The target was a DinB-like domain-containing protein from Chloroflexota.

Target sequence: MNTFLQQHGEVYHETQVMREQLMDILSDSDLAFTPGGSNPTLGEICKEMGEVEYAYIGSLKLLKMDWSYRNPEAGLAGSVAQLKAWYSKLDEQLKVTMEGLTDEDLTKMIDRGWSLPVATQLHIYREALLIYAGKIAVYVKTMGKTMPPQMQSWIG

Starting minibinder sequence: SEGRYYAYLYSINQFYKSGLLSEEHYEKLKKLLEKFRENPTPENVKEFESAFQKALKYDHKQKQKKKAQ

The predicted pose of the binder on its target:
Amino acid sequence: MNTFLQQHGEVYHETQVMREQLMDILSDSDLAFTPGGSNPTLGEICKEMGEVEYAYIGSLKLLKMDWSYRNPEAGLAGSVAQLKAWYSKLDEQLKVTMEGLTDEDLTKMIDRGWSLPVATQLHIYREALLIYAGKIAVYVKTMGKTMPPQMQSWIG
Amino acid sequence: SEGRYYAYLYSINQFYKSGLLSEEHYEKLKKLLEKFRENPTPENVKEFESAFQKALKYDHKQKQKKKAQ
């Protein structure tokens, strides 16, 4: 187990749990919700979250950030079942990738237009999950749904 | 460039706190980072990033030598 997982693995997992719990309370019709204005639908946010995770996983393997990936699966942003299945694959891929990193790998630089070490990239992805949780909390409250437990505890 | 400065600072602080960056290298990198903050040229960015990569690689090798002893 590398030093990152030894020091941060628990909080990393607890951050990931928020999305799992969110998917457990949503219906497909909820994914069409938007608070209006220029805000995307909840389903569009959920699709983006998976595409962001995919990009981060690739960056850990290739040491370069590539934002071009878009999931072509039809109906994905409108289906809780499809999102959950996709997230399960992504989370397993991320887990395997993170577990395969050596302490030497944590010091390697990732090119994201400017460069940061792999360990720092992992921290930044967790921060991205927290940012998404903050955005989604507004949607959940506006829809009048009960906040998922981890989101309630950490985001409110 | 302020966002880059804080991301770099966050990164070196985390490696130092984790014991993966020596105090000597941490202090040197902080000085280079202030030079970048004061004058954010491509050259100063490259100087910082190069020094950072070299420091991490060197300190990792020193830690491995101590484990082998």

All structures and binding outcomes here were predicted by computation, and none was measured in an assay.

## Variant 1: binder Ser11

For p.Ser11Tyr versus the starting sequence, predicted binding gave a large advantage to the start. Ser11, in binder helix 1, had sat against target Thr120 and hydrogen-bonded to it. The variant could not be placed reliably, perhaps because the ring was too bulky for the site.

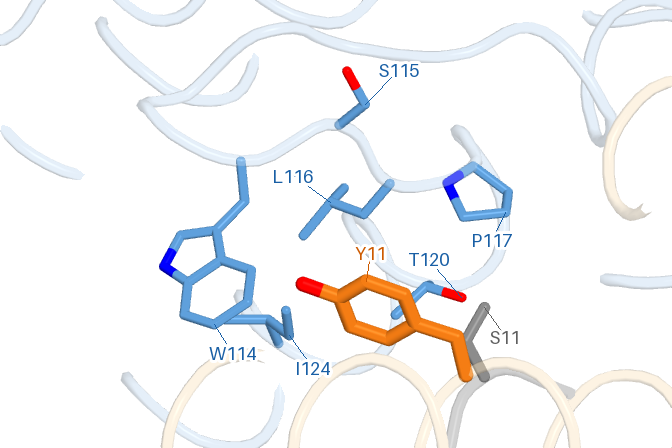
Binder p.Ser11Tyr, with the old side chain gray, the new one orange, and target residues including Leu116, Pro117 and Thr120 blue. These views use one predicted model apiece and draw its polar contacts as dashes; only those that persist from model to model count as bonds in the text.

## Variant 2: binder Glu49

Against the parent sequence (the best so far, here still the start), p.Glu49Gln lost on predicted affinity. Glu49, in binder helix 3, had hydrogen-bonded to the backbone of target Ser115. The variant had no dependable binding mode, but a neutral amide would probably accept that bond less well than a carboxylate.

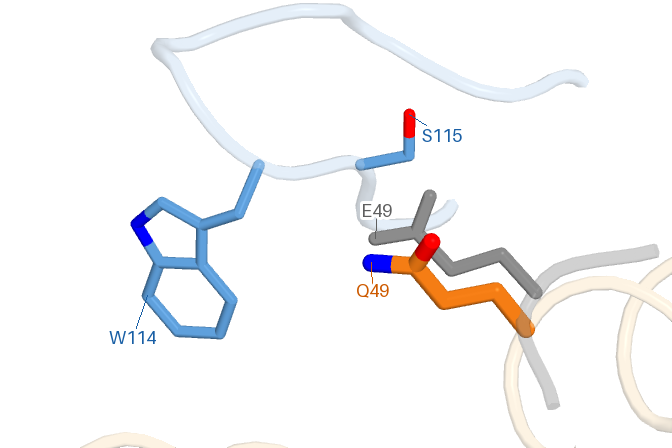
Binder p.Glu49Gln beside target Trp114 and Ser115.

## Variant 3: binder Ala7

The edit p.Ala7Tyr was evaluated for its effect on modelled binding, and the call was neutral. Alanine in helix 1 had touched target Trp114; tyrosine kept that contact, reached target Ile124 and hydrogen-bonded to target Glu127. The extra contacts brought no evident benefit, and alanine stayed.

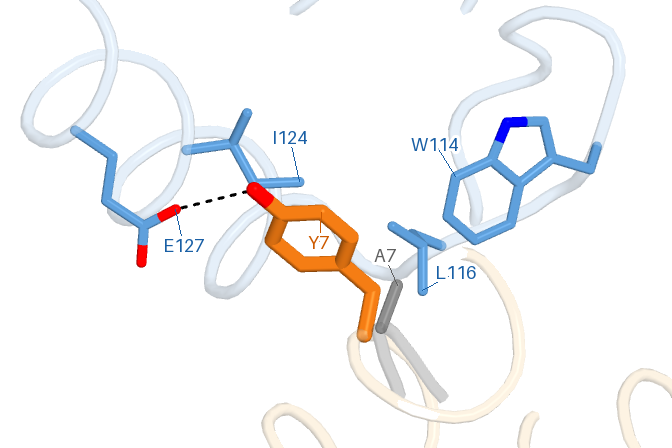
Binder p.Ala7Tyr with target Trp114, Leu116, Ile124 and Glu127.

## Variant 4: binder Tyr8

Between p.Tyr8Val and the parent sequence, computed binding heavily favored the parent. The helix 1 tyrosine had rested against target Trp114 and Leu116. No convincing complex emerged with valine, which was probably too short to cover this hydrophobic patch.

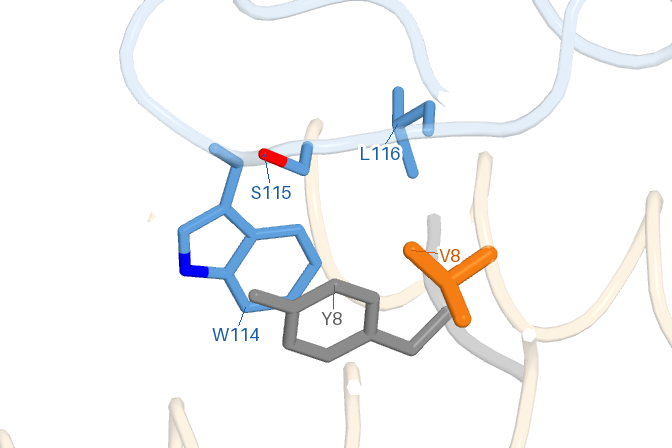
Binder p.Tyr8Val near target Trp114, Ser115 and Leu116.

## Variant 5: binder Tyr10

Against the parent sequence, p.Tyr10Glu roughly tied on predicted affinity and was not kept. The helix 1 ring had leaned on target His123, whereas glutamate found no lasting partner. The contacts did not explain why that loss was tolerated.

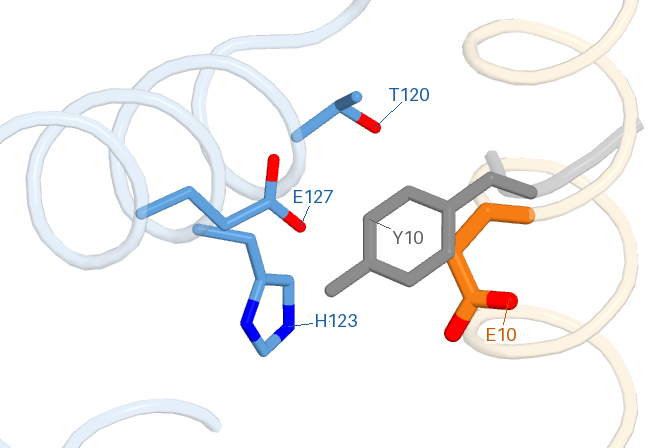
Binder p.Tyr10Glu with target Thr120, His123 and Glu127.

## Variant 6: binder Gln14, Gln53 and His60

The predicted effect of p.Gln14Leu/p.Gln53Phe/p.His60Lys on binding was strongly unfavorable. Gln14 in helix 1 had grazed target His8 and His123; in helix 3, Gln53 had met target Met109, and His60 target Asp103 and Glu104. The variant's placement was uncertain, and no single edit could be blamed.

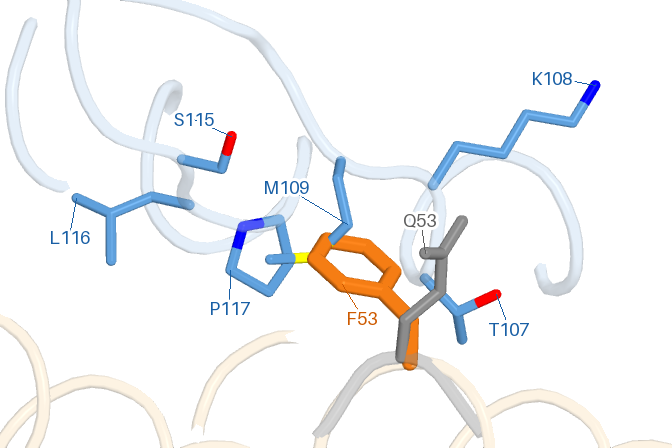
Binder p.Gln53Phe, overlaid on the parent's pose, near target Thr107, Met109 and Pro117.

## Variant 7: binder Leu56

For p.Leu56His versus the parent sequence, the parent held a wide advantage in modelled binding. Leucine in helix 3 had nestled against target Thr107 and Pro117. The variant gave no trustworthy arrangement, suggesting that a polar ring was a poor substitute against the threonine methyl and proline ring.

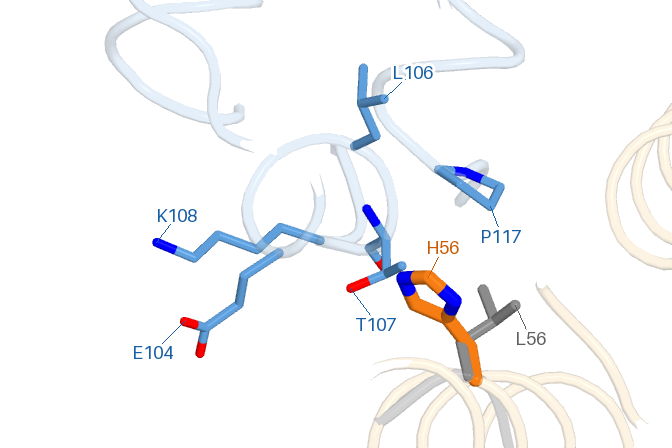
Binder p.Leu56His, overlaid on the parent's pose, near target Leu106, Thr107 and Pro117.

## Variant 8: binder Phe52

Against the parent sequence, p.Phe52Met lost on computed affinity. The helix 3 phenylalanine had lain against target Pro117. Aromatic faces pair well with proline, which flexible methionine may have failed to match, although the variant's geometry was too uncertain to tell.

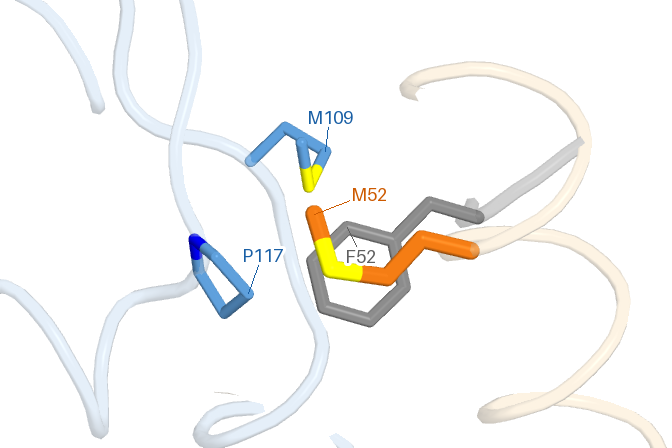
Binder p.Phe52Met beside target Met109 and Pro117.

## Variant 9: binder Leu20

When p.Leu20Met was evaluated for predicted binding, the call was favorable. Leucine, in a binder loop, had only brushed target Thr3, while methionine settled against target Thr3, Asp103 and Leu106. Its longer reach apparently outweighed the loss of a hydrogen bond between binder Ser18 and target Gln7. This variant became the parent sequence.

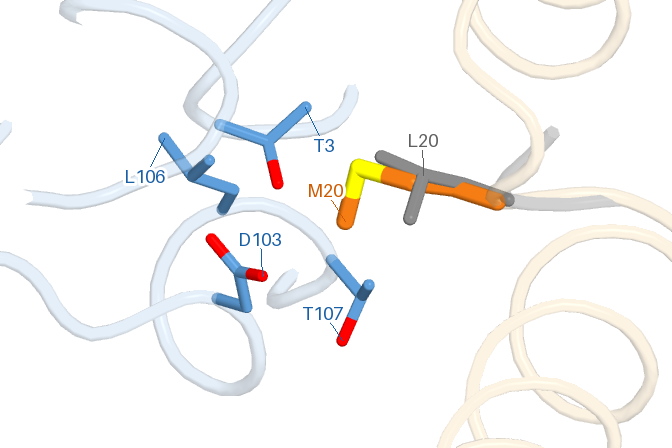
Binder p.Leu20Met with target Thr3, Asp103, Leu106 and Thr107.

## Variant 10: binder Arg4, Gln53 and Gln62

For p.Arg4Gln/p.Gln53Glu/p.Gln62Glu versus the parent sequence, the advantage in expected binding went to the variant. Position 4 in helix 1 still touched target Trp114. In helix 3, position 53 still touched target Met109, and position 62 had no regular partner before or after.

These unchanged contacts did not explain the gain. Each edit made the binder more negative, so electrostatics may have contributed, but none was tested alone. All three were carried forward.

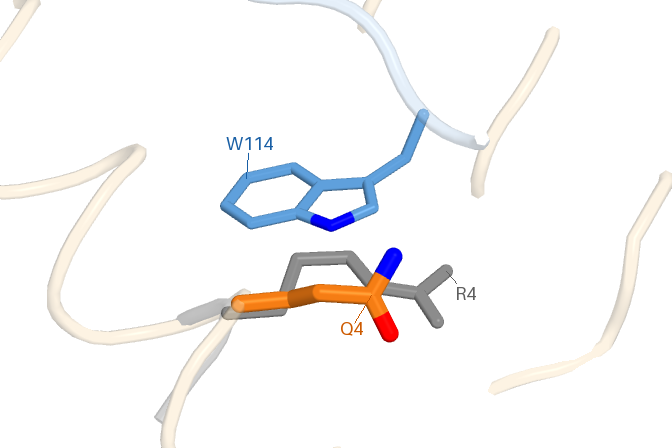
Binder p.Arg4Gln beside target Trp114.

## Variant 11: binder Ser11

Against the new parent sequence, p.Ser11Ala lost on predicted affinity. Alanine still touched target Thr120 but could not make serine's hydrogen bond. Together with the tyrosine result, this suggested that the site needed both a small side chain and a well-placed hydroxyl.

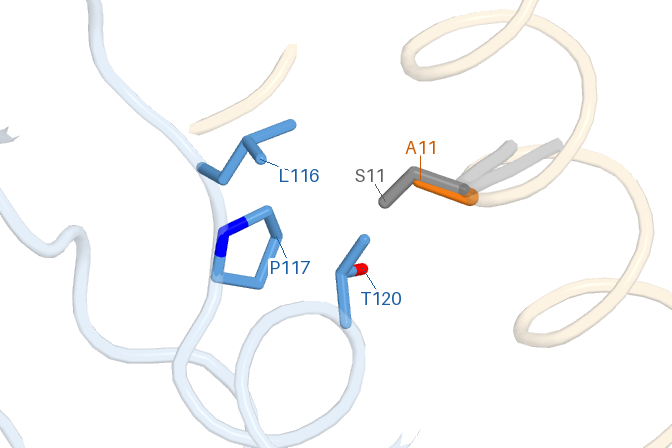
Binder p.Ser11Ala with target Leu116, Pro117 and Thr120.

## Variant 12: binder His60

The computed effect of p.His60Val on binding was favorable, and the edit was kept. Histidine had contacted target Asp103 and Glu104; valine contacted target Asp103 and Thr107, where the threonine methyl plausibly suited a compact nonpolar group.

Changes in helix 1 may also have mattered. Binder Tyr10 traded a hydrogen bond with target His123 for one with target Glu127, the backbone of binder Ser18 bonded to target Gln7, and binder Phe15 lost contact with target Thr107.

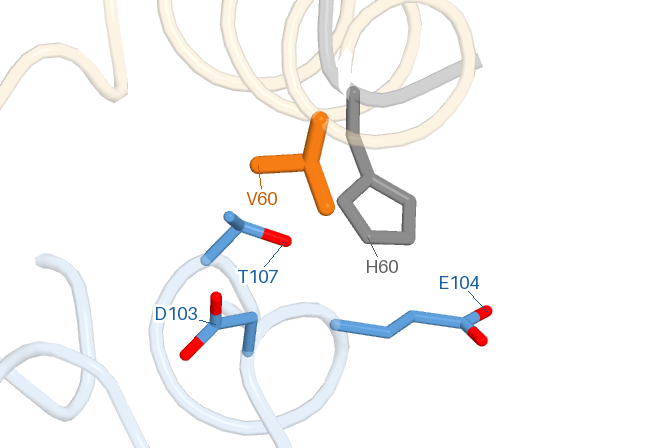
Binder p.His60Val near target Asp103, Glu104 and Thr107.

## Variant 13: binder Glu49

Between p.Glu49Asp and the parent sequence, predicted binding favored the parent. Aspartate lost the hydrogen bond to the backbone of target Ser115 and only skimmed that residue and target Met109. Glutamine had preserved length and aspartate charge, so the position seemed to need both.

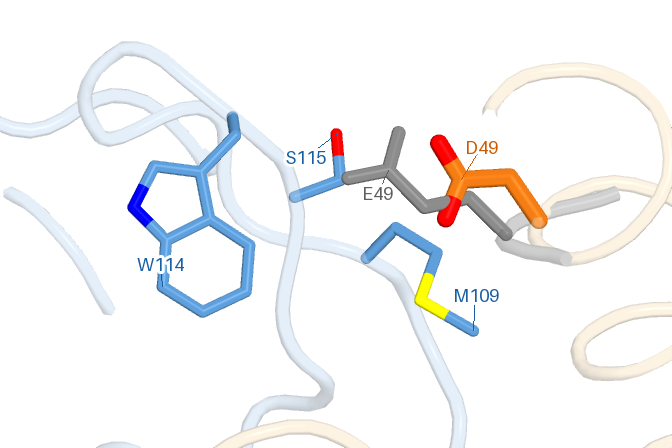
Binder p.Glu49Asp with target Met109, Trp114 and Ser115.

## Variant 14: binder Ser11, Glu49 and Val60

Against the parent sequence, p.Ser11Ala/p.Glu49Ser/p.Val60Tyr lost on modelled affinity. Ala11 touched target Thr120 without a hydrogen bond, Ser49 fell short of bonding to target Ser115, and Tyr60 met target Asp103 and Glu104 while giving up Thr107.

Elsewhere, binder Tyr8 gained a hydrogen bond to the backbone of target Ser115, binder Tyr10 switched its bond from target Glu127 back to His123, and binder Ser18 lost its backbone bond to target Gln7. The alanine edit had already been unfavorable alone, but the shares of the other two could not be separated.

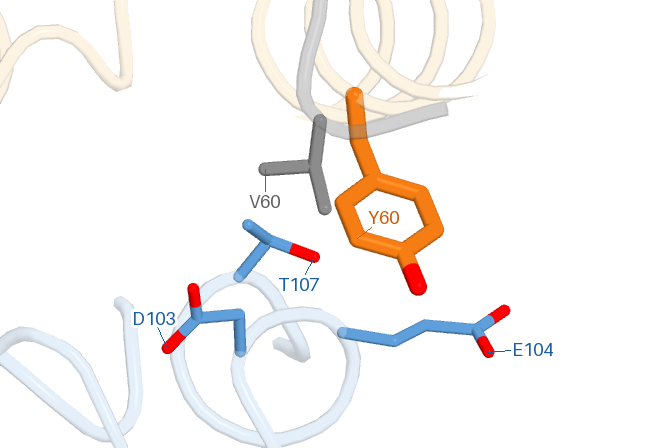
Binder p.Val60Tyr beside target Asp103, Glu104 and Thr107.

## Variant 15: binder Tyr10

The edit p.Tyr10Asn was evaluated for predicted binding, and the call was unfavorable. Tyrosine had rested on target His123 and hydrogen-bonded to target Glu127, whereas asparagine made no persistent contact. Glutamate may have been tolerated earlier because the parent sequence at that stage had no Glu127 bond to lose.

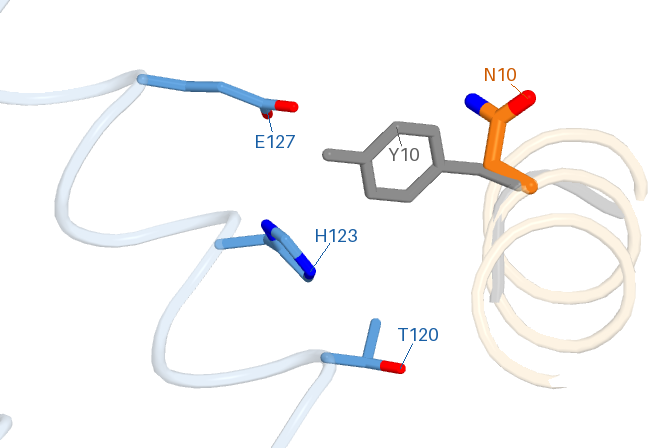
Binder p.Tyr10Asn near target Thr120, His123 and Glu127.

## Variant 16: binder Tyr10

For p.Tyr10Phe versus the parent sequence, computed binding gave the advantage to the parent. Phenylalanine kept target His123 and added target Thr120, while binder Val60 picked up target Glu104. The added packing apparently could not make up for the missing hydroxyl and its bond to target Glu127.

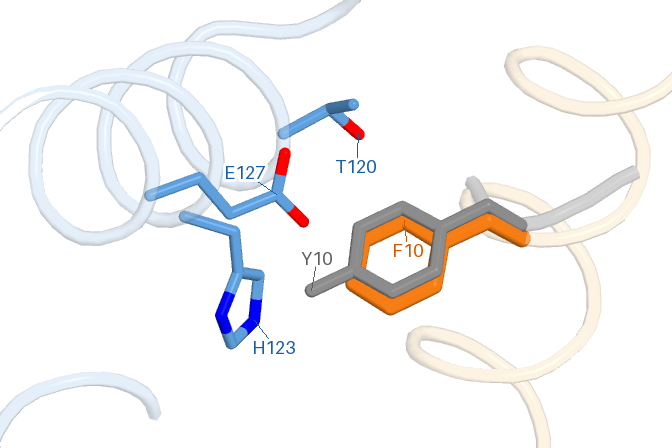
Binder p.Tyr10Phe with target Thr120, His123 and Glu127.

## Variant 17: binder Ser18

Against the parent sequence, p.Ser18Asp won on predicted affinity and was kept. Serine in helix 1 had bonded to target Gln7 through its own backbone. Aspartate lay against target Gln7 and His8 and hydrogen-bonded to the latter, probably helping because a carboxylate is a good acceptor for a histidine NH.

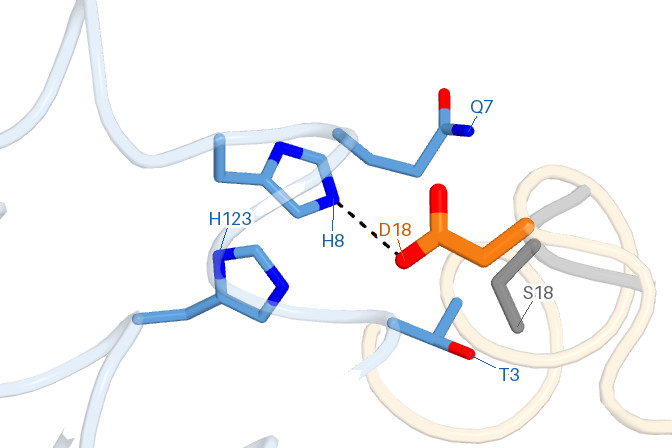
Binder p.Ser18Asp with target Thr3, Gln7, His8 and His123.

## What the predictions favored

The best design carried p.Arg4Gln/p.Ser18Asp/p.Leu20Met/p.Gln53Glu/p.His60Val/p.Gln62Glu. It was predicted to bind far better than the start, with a confidently modelled interface.

Final sequence: SEGQYYAYLYSINQFYKDGMLSEEHYEKLKKLLEKFRENPTPENVKEFESAFEKALKYDVKEKQKKKAQ

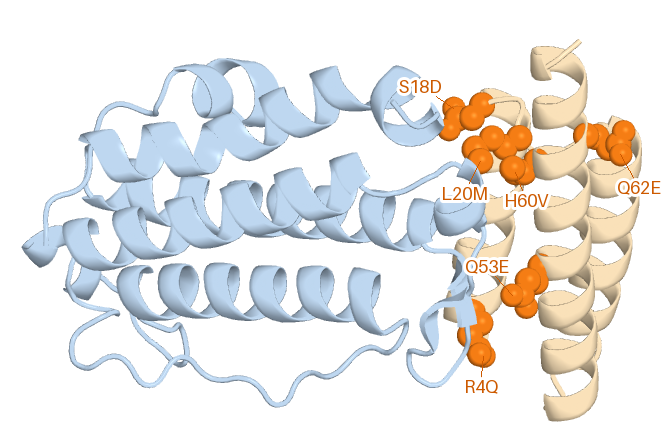
The final complex, with the target pale blue, the binder pale orange and side chains that differ from the start as orange spheres.

The predictions favored a binder that covered the target's Trp114 to Pro117 stretch with aromatic and nonpolar side chains. Binder Tyr8, Phe52 and Leu56 each outperformed the one replacement tried, while Gln4, Ala7 and Phe15 completed that surface. Near target Asp103, the preferences were a long, flexible methionine at binder position 20 and a compact valine at 60. The more negative combination of binder Gln4, Glu53 and Glu62 was supported only as a set.

The favored polar contacts appeared to depend on exact reach: binder Ser11 to target Thr120, binder Glu49 to the backbone of target Ser115, binder Tyr10 to target Glu127, and binder Asp18 to target His8. In the binder, the predictions argued against adding bulk or removing the hydroxyl at 11, shortening or neutralizing 49, removing the rings at 8 and 52, placing a polar ring at 56, or replacing Tyr10 once it had bonded to target Glu127.